The target was the RWD domain of mouse E3 ubiquitin-protein ligase RNF25.

Target sequence: SEVEVLESIYLDELQVMKGNGRSPWEIFITLHPATAEVQDSQFVCFTLVLRIPVQYPHEVPQISIRNPRGLSDEQIHKISQALGHVAKEGLGTAMLYELIEKGKEILTDN

Starting antibody Fv: VH: QVQLVQSGAEVKKPGSSVKVSCKASGYTSTIDPFSWVRQAPGQGLEWMGRIFPVFGFTNYAQKFQGRVTITADKSTSTAYMELSSLRSEDTAVYYCARFDSSSNEDPAKEYWGQGTTVTVSS VL: QSVLTQPPSASGTPGQRVTISCSGSSSNIGLLGANWYQQLPGTAPKLLIYDDDKRARGVPDRFSGSKSGTSASLAISGLQSEDEADYYCAALDGSIRERVFGGGIKLTVL

In silico complex, binder last:
Amino acid sequence: SEVEVLESIYLDELQVMKGNGRSPWEIFITLHPATAEVQDSQFVCFTLVLRIPVQYPHEVPQISIRNPRGLSDEQIHKISQALGHVAKEGLGTAMLYELIEKGKEILTDN
Amino acid sequence: QVQLVQSGAEVKKPGSSVKVSCKASGYTSTIDPFSWVRQAPGQGLEWMGRIFPVFGFTNYAQKFQGRVTITADKSTSTAYMELSSLRSEDTAVYYCARFDSSSNEDPAKEYWGQGTTVTVSS
Amino acid sequence: QSVLTQPPSASGTPGQRVTISCSGSSSNIGLLGANWYQQLPGTAPKLLIYDDDKRARGVPDRFSGSKSGTSASLAISGLQSEDEADYYCAALDGSIRERVFGGGIKLTVL
Repeated sequence: SEVEVLESIYLDELQVMKGNGRSPWEIFITLHPATAEVQDSQFVCFTLVLRIPVQYPHEVPQISIRNPRGLSDEQIHKISQALGHVAKEGLGTAMLYELIEKGKEILTDN
Repeated sequence: QVQLVQSGAEVKKPGSSVKVSCKASGYTSTIDPFSWVRQAPGQGLEWMGRIFPVFGFTNYAQKFQGRVTITADKSTSTAYMELSSLRSEDTAVYYCARFDSSSNEDPAKEYWGQGTTVTVSS
Repeated sequence: QSVLTQPPSASGTPGQRVTISCSGSSSNIGLLGANWYQQLPGTAPKLLIYDDDKRARGVPDRFSGSKSGTSASLAISGLQSEDEADYYCAALDGSIRERVFGGGIKLTVL
């Protein structure tokens, strides 16, 4: 399934809390800029939490940002808005990879 | 500077197919989807579908399901829209678009191609 | 008939404030919000407003958007002759999982 593909891509970076018929699956991954090996960018990160509802992908996942470092409240809000847009555009199809990678892209571009 | 440049105008016969390209240049996102919208002469805008370019996940409007194929080539930052079994009603300008919210400049912007006129006539 | 309903035309005089309406449903505007587009004759559409009330980059402050329930509105203050154009509302519809456009409204500046 989609989560197994993500585990193959992100390996130990991805933490998965399996859901059941009544509880959603949750995915946790701490994101850094693609240039994190460059000095100043290693202090910028956040943890992306994706709560996957039972009807996913016919409902958008709930997106949360936790433990931000090196980011202002305005930057966190902009990241949430951008990820929300990607989720809306992905309605009806698999989108979790795109959400994770968009988060990384925004950190890299900022 | 960001541009979406589409392939040139086409004249097609009924029953044939057309493939329109949309090349993104100057655009920094590799994740954002390409969308396709068409507009028949004197008519409104009509969403056809979109593609997320990395894995090629597509969503098509039901009206075009079975006749439209949207693809992407990540290495050239190019999306393609192919419409088969053309009819005279498919005569339209076909646009591609990309929404960009990842710029340091707030607010967001959406980029549109110049449009590709497809004329379907016998 | 369009999923989103707009009146076919509207008019105003220079300097006036005009409001353009768009009626949707709980599955589209009410759930996922609305965007607004301007289309000048012979050109591609231009995004004016996204996520109900956020002005796109480069769009003058005299354009504003709002949502009430399942309806969206675009307001243009200080109307100028170059605002004569077609205006489209757009929304993602969660039930059919498609982006839908209103039928468009032709704004004439008298």

All structures and outcomes below were predicted by a model rather than measured, and real binding may differ.

## Trial 1

Heavy-chain F55S and S102N were combined with light-chain K54D (each chain numbered sequentially). Phe55 had packed against target Tyr97, while Ser102 only grazed the target around Asp109 and Lys54 brushed target Gln81. Predicted affinity increased, and all three edits were kept. Ser55 hydrogen-bonded to target Glu98 and Asn102 to target Asp109, suggesting that neutral donors suited this acidic surface, although no edit could be credited alone.

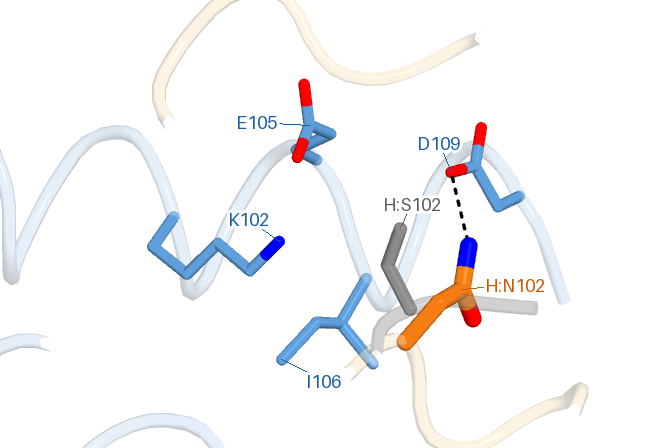
Heavy-chain S102N near target Lys102, Glu105 and Asp109, with the old side chain gray, the new one orange and target residues blue. These views use one predicted model apiece and draw its polar contacts as dashes; only those that persist from model to model count as bonds in the text.

## Trial 2

Heavy-chain S101Y enlarged a serine resting on target Ala82, and light-chain Y50Q changed a framework residue without lasting target contact. Predicted affinity stayed level with the best design so far, and neither edit was kept. Tyr101 spread across target Gln81, Ala82 and His85, so there appeared to be room for a ring but little reward.

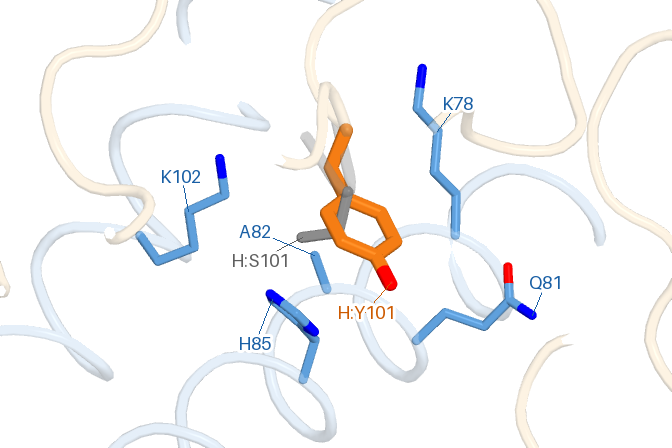
Heavy-chain S101Y with target Lys78, Gln81, Ala82 and His85.

## Trial 3

The edits were heavy-chain F52Y and S101Q. Phe52, in CDR-H2, had lain against target Val86, Glu89, Gly90 and Glu98, and Ser101 against Ala82. Predicted affinity decreased sharply. Tyr52 and Gln101 hydrogen-bonded to the target backbone, but the ring lost Val86 and Glu89. Since position 101 had tolerated a bulky residue, the likelier cause was a hydroxyl disturbing the ring's fit.

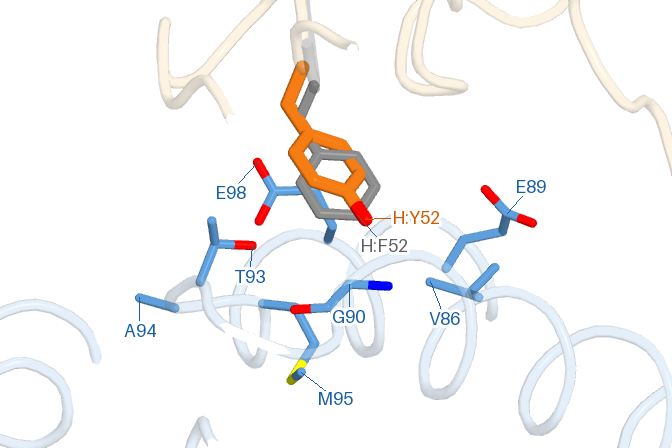
Heavy-chain F52Y with target Val86, Glu89, Gly90 and Glu98.

## Trial 4

Light-chain L32W and D51E altered partners of target Lys88, which had a hydrogen bond to the Leu32 backbone and a salt bridge to Asp51. Predicted affinity was essentially unchanged, and the pair was dropped. Both interactions survived, probably because the backbone and negative charge were preserved. Trp32 also reached target Val60, without evident benefit.

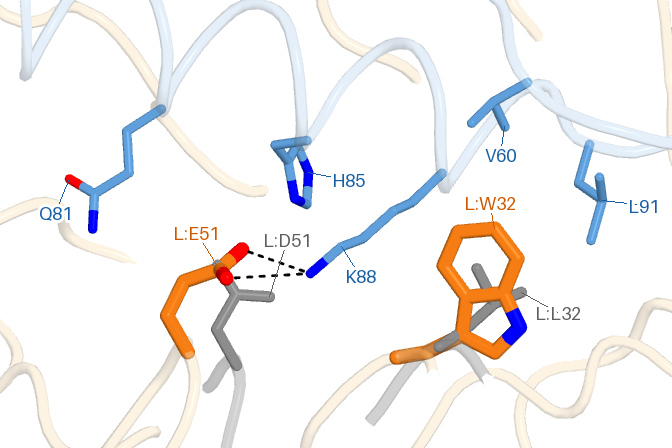
Light-chain L32W and D51E with target Val60 and Lys88.

## Trial 5

Heavy-chain S101A and N104S accompanied light-chain L92Q. On the target, Ser101 had touched Ala82, Asn104 had hydrogen-bonded to Asp109 and Asn110, and Leu92 had leaned on Lys88. The result was a decrease in predicted affinity. Ala101 kept its contact, Ser104 bonded to target Gln75 and Asn110, and Gln92 to the Lys88 backbone. These bonds may not have repaid losses elsewhere, including the bond from heavy-chain Thr30 to target Glu105.

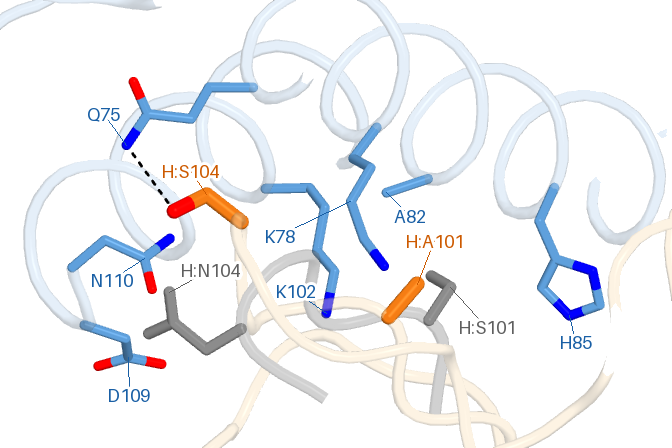
Heavy-chain N104S and S101A with target Gln75, Ala82, Asp109 and Asn110.

## Trial 6

Heavy-chain S55L replaced the serine bonded to target Glu98, and light-chain D54E lengthened an aspartate that scarcely reached target Gln81. Predicted affinity increased, making this the best design so far. Leu55 packed against target Tyr97, and Glu54 hydrogen-bonded to Gln81. Nonpolar contact with the aromatic ring, the longer reach of glutamate, or both could explain the gain.

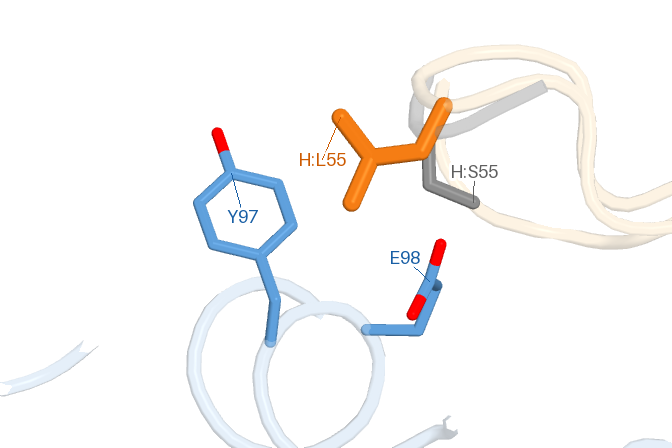
Heavy-chain S55L with target Tyr97 and Glu98.

## Trial 7

The heavy chain received I31K, F99L and N102R. Ile31 had lain among target Glu98, Glu101, Lys102 and Glu105, Phe99 had touched target His85, and Asn102 had bonded to target Lys102, Glu105 and Asp109. A large decrease in predicted affinity followed, and the antibody could not be placed reliably. New positive charges near Lys102 or loss of the aromatic ring might have been responsible.

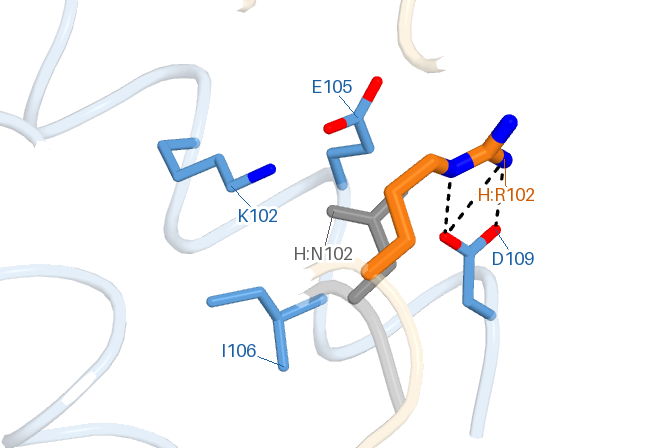
Heavy-chain N102R with target Lys102, Glu105, Ile106 and Asp109.

## Trial 8

Heavy-chain R50S and F52I were joined by light-chain E54Q. Arg50 had bonded to target Thr93 and the backbone of Glu89 and Gly90, where Phe52 also packed, and Glu54 had bonded to target Gln81. Predicted affinity decreased steeply. The modelled complex was too uncertain to assign contacts, but shrinking both CDR-H2 residues plausibly removed their hold around Gly90.

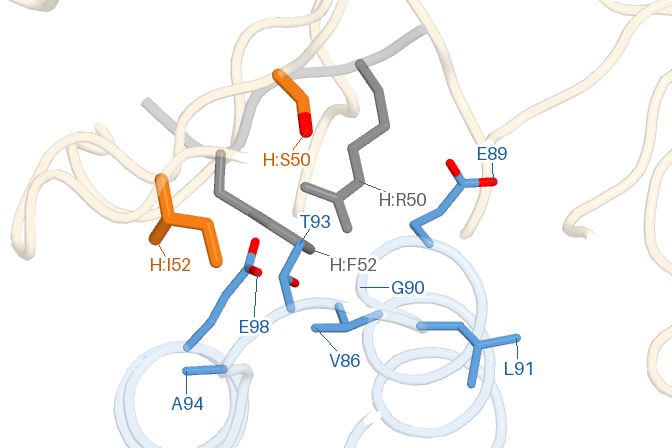
Heavy-chain F52I and R50S with target Val86, Glu89, Gly90 and Thr93.

## Trial 9

This trial combined heavy-chain T30H and L55H with light-chain E54N. The Thr30 backbone had bonded to target Glu105, while Leu55 met target Tyr97 and Glu54 met target Gln81. Predicted affinity decreased greatly. Yet each new residue kept its partner, and His55 added a hydrogen bond to target Glu98. Heavy-chain Arg50 lost its bond to target Gly90, but the contacts did not readily explain so large an effect.

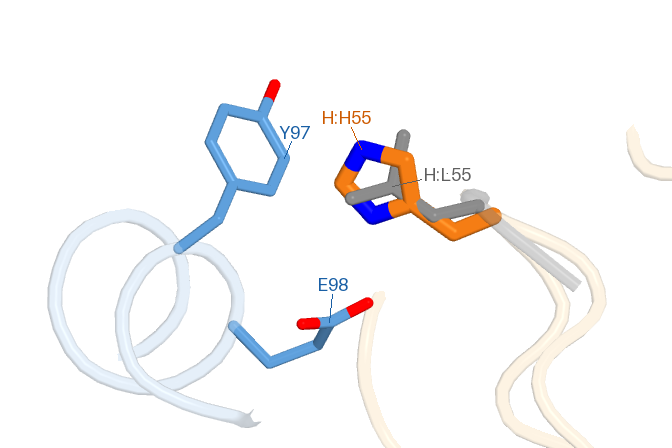
Heavy-chain L55H with target Tyr97 and Glu98.

## Trial 10

Heavy-chain F99Y, N102S and N104L all fell in CDR-H3. On the target, Phe99 had touched His85, Asn102 had bonded to Lys102, Glu105 and Asp109, and Asn104 by now rested on Gln75, Ile79 and Asn110. Predicted affinity held steady, and the edits were set aside. Tyr99 kept His85, Ser102 lost the acidic partners, and Leu104 added target Ile106, so gains and losses may have cancelled.

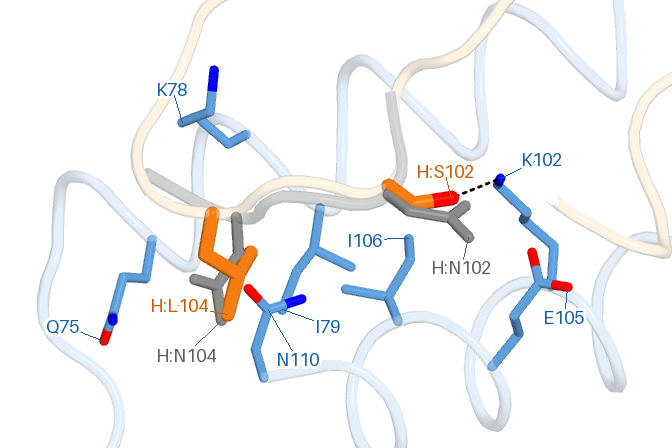
Heavy-chain N104L and N102S with target Ile79, Lys102, Ile106 and Asn110.

## Trial 11

The light chain received D51W, L92Q and R99H. Asp51 and Arg99 had formed salt bridges with target Lys88 and Glu89, respectively, and Leu92 had packed against target Lys88 and Leu91. There was a marked decrease in predicted affinity, with no dependable binding arrangement. Removing complementary charges together with a nonpolar side chain was a plausible cause.

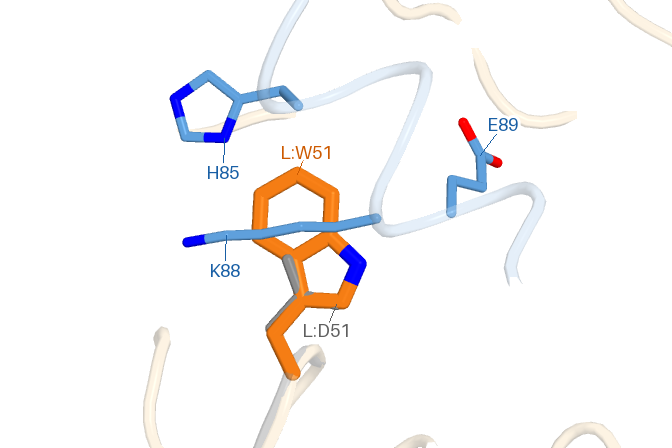
Light-chain D51W with target His85, Lys88 and Glu89, the old binder superimposed on the new pose.

## Trial 12

Heavy-chain S29K, D32K and L55V were made together. Ser29 had bonded to target Glu105, Asp32 had formed a salt bridge with target Lys102 despite lying near Glu105, and Leu55 had touched target Tyr97. Predicted affinity decreased sharply, and the antibody's placement became uncertain. Although this helix was largely acidic, reversing the charge at position 32 may have turned attraction to Lys102 into repulsion.

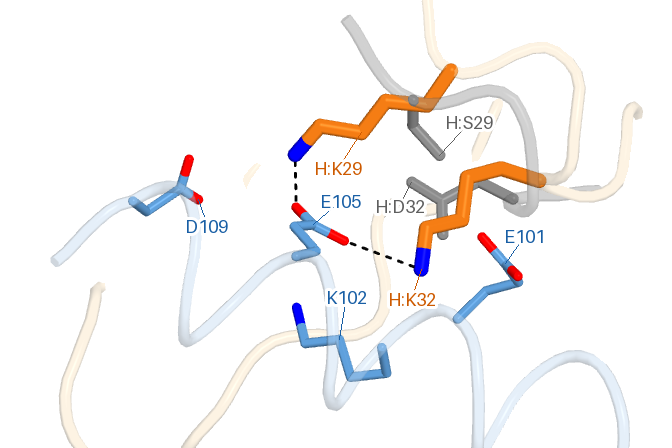
Heavy-chain D32K and S29K with target Lys102 and Glu105, the old binder superimposed on the new pose.

## Trial 13

Heavy-chain I31V and N102S were paired with light-chain L92I. Ile31 and Asn102 had both engaged the target helix bearing Lys102 and Glu105, and Leu92 had touched target Lys88 and Leu91. Predicted affinity hardly moved, so nothing was carried forward. Val31 and Ser102 kept Lys102 but lost Glu105, and Ile92 kept only Lys88. New contacts elsewhere, such as heavy-chain Val54 on target Tyr97, perhaps compensated.

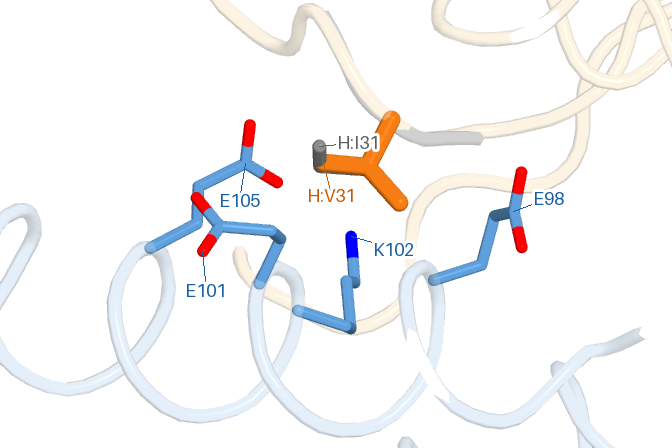
Heavy-chain I31V with target Glu98, Glu101, Lys102 and Glu105.

## Trial 14

Heavy-chain I31V and N102S, facing that same helix, were next combined with light-chain R97S. Arg97, in CDR-L3, had bonded to target His58 and touched Leu91. Predicted affinity was about the same, and the edits were not retained. Val31 kept its helix contacts, Ser102 bonded only to target Lys102, and Ser97 touched only Leu91. The His58 contact seemed dispensable, as here did the lost salt bridge from light-chain Arg99 to target Glu89.

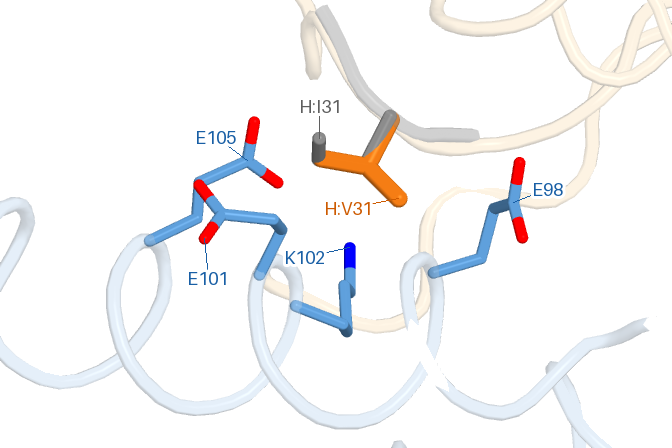
Heavy-chain I31V beside target Glu98, Glu101, Lys102 and Glu105.

## Trial 15

Heavy-chain R50Y and N102D replaced the arginine bonded to target Glu89, Gly90 and Thr93 and the asparagine bonded to target Lys102, Glu105 and Asp109. Predicted affinity decreased by a wide margin. Tyr50 still bonded to the target backbone, while Asp102 formed a salt bridge with Lys102 but sat close to Glu105 and Asp109. Repulsion there, loss of the arginine's charge, or both probably outweighed the new bridge.

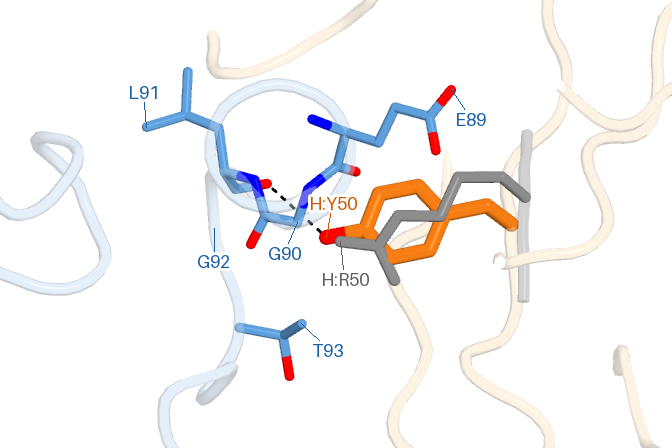
Heavy-chain R50Y with target Glu89, Gly90, Leu91 and Thr93.

## Trial 16

Heavy-chain N102S and N104L were tried without F99Y. Asn102 had bonded to target Lys102, Glu105 and Asp109, and Asn104 had touched target Gln75, Ile79 and Asn110. No clear change in predicted affinity resulted, and the best design so far stood. Leu104 again gained target Ile106 as Ser102 gave up the acidic partners. The resemblance to trial 10 suggested that position 99 accepted either phenylalanine or tyrosine.

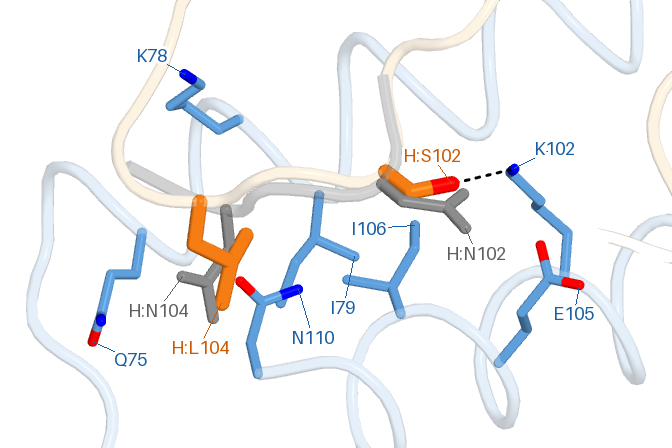
Heavy-chain N104L and N102S beside target Ile79, Lys102, Glu105 and Ile106.

## Trial 17

Heavy-chain F57T and N104L were combined with light-chain R97S. On the target, Phe57 had touched Ala94, Asn104 had met Gln75, Ile79 and Asn110, and Arg97 had contacted His58 and Leu91. Predicted affinity increased, and the edits were kept. Thr57 packed against target Thr93, Ser97 retained Leu91, and Leu104 touched both target Ile79 and Ile106. Leucine may have paid off because heavy-chain Asn102 kept its bonds this time, although F57T could equally have contributed.

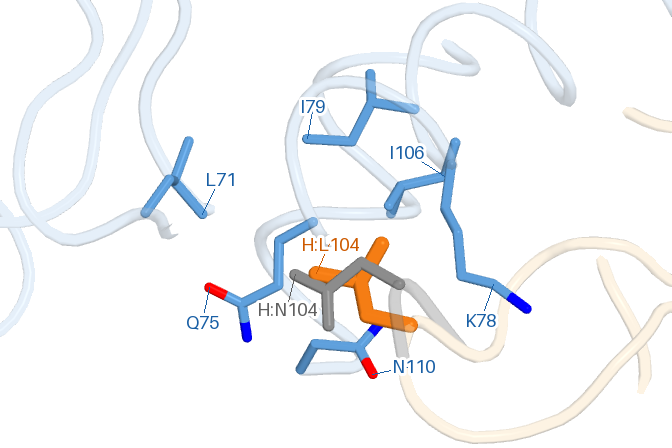
Heavy-chain N104L with target Gln75, Ile79, Ile106 and Asn110.

## What the predictions favored

The design from trial 17 ranked best overall, with predicted affinity far above that of the start. It differed by heavy-chain F55L, F57T, S102N and N104L and light-chain K54E and R97S.

Final design: VH: QVQLVQSGAEVKKPGSSVKVSCKASGYTSTIDPFSWVRQAPGQGLEWMGRIFPVLGTTNYAQKFQGRVTITADKSTSTAYMELSSLRSEDTAVYYCARFDSNSLEDPAKEYWGQGTTVTVSS VL: QSVLTQPPSASGTPGQRVTISCSGSSSNIGLLGANWYQQLPGTAPKLLIYDDDERARGVPDRFSGSKSGTSASLAISGLQSEDEADYYCAALDGSISERVFGGGIKLTVL

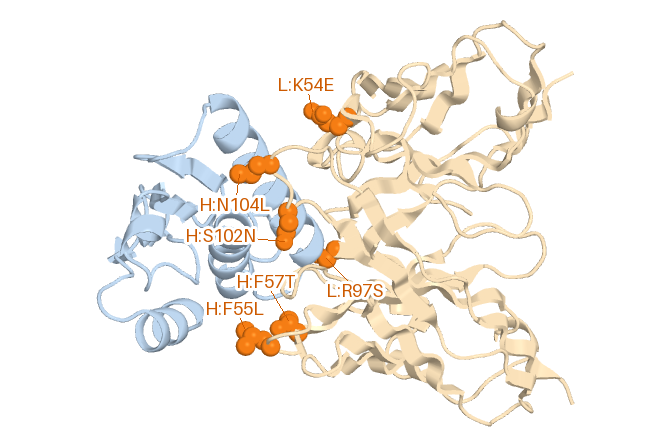
The final complex, with the target pale blue, the binder pale orange and side chains that differ from the start as orange spheres.

Because edits always came in groups, preferences at single positions remained inferences. The heavy chain carried most of the modelled interface. The predictions favored its Arg50 and Phe52 around target Gly90, and aliphatic side chains at heavy-chain position 31 against the acidic helix, 55 against target Tyr97 and 104 against target Ile79 and Ile106. An aromatic ring at heavy-chain 99 suited target His85, and threonine at heavy-chain 57 fitted beside target Thr93.

The mixed charges of target Lys102, Glu105 and Asp109 were best met by heavy-chain Asp32 and a neutral hydrogen-bonding residue at heavy-chain 102, with asparagine in the best design and serine tolerated. In the light chain, the predictions favored an acid at 51 for target Lys88, an aliphatic residue at 92 beside it, and glutamate at 54 for target Gln81.

The changes to avoid were those that accompanied decreases in predicted affinity: replacing heavy-chain Arg50 or Phe52, adding lysines to CDR-H1, placing either charge at heavy-chain 102, exchanging heavy-chain Leu55 for histidine or valine, and removing the light chain's acidic and nonpolar partners for target Lys88.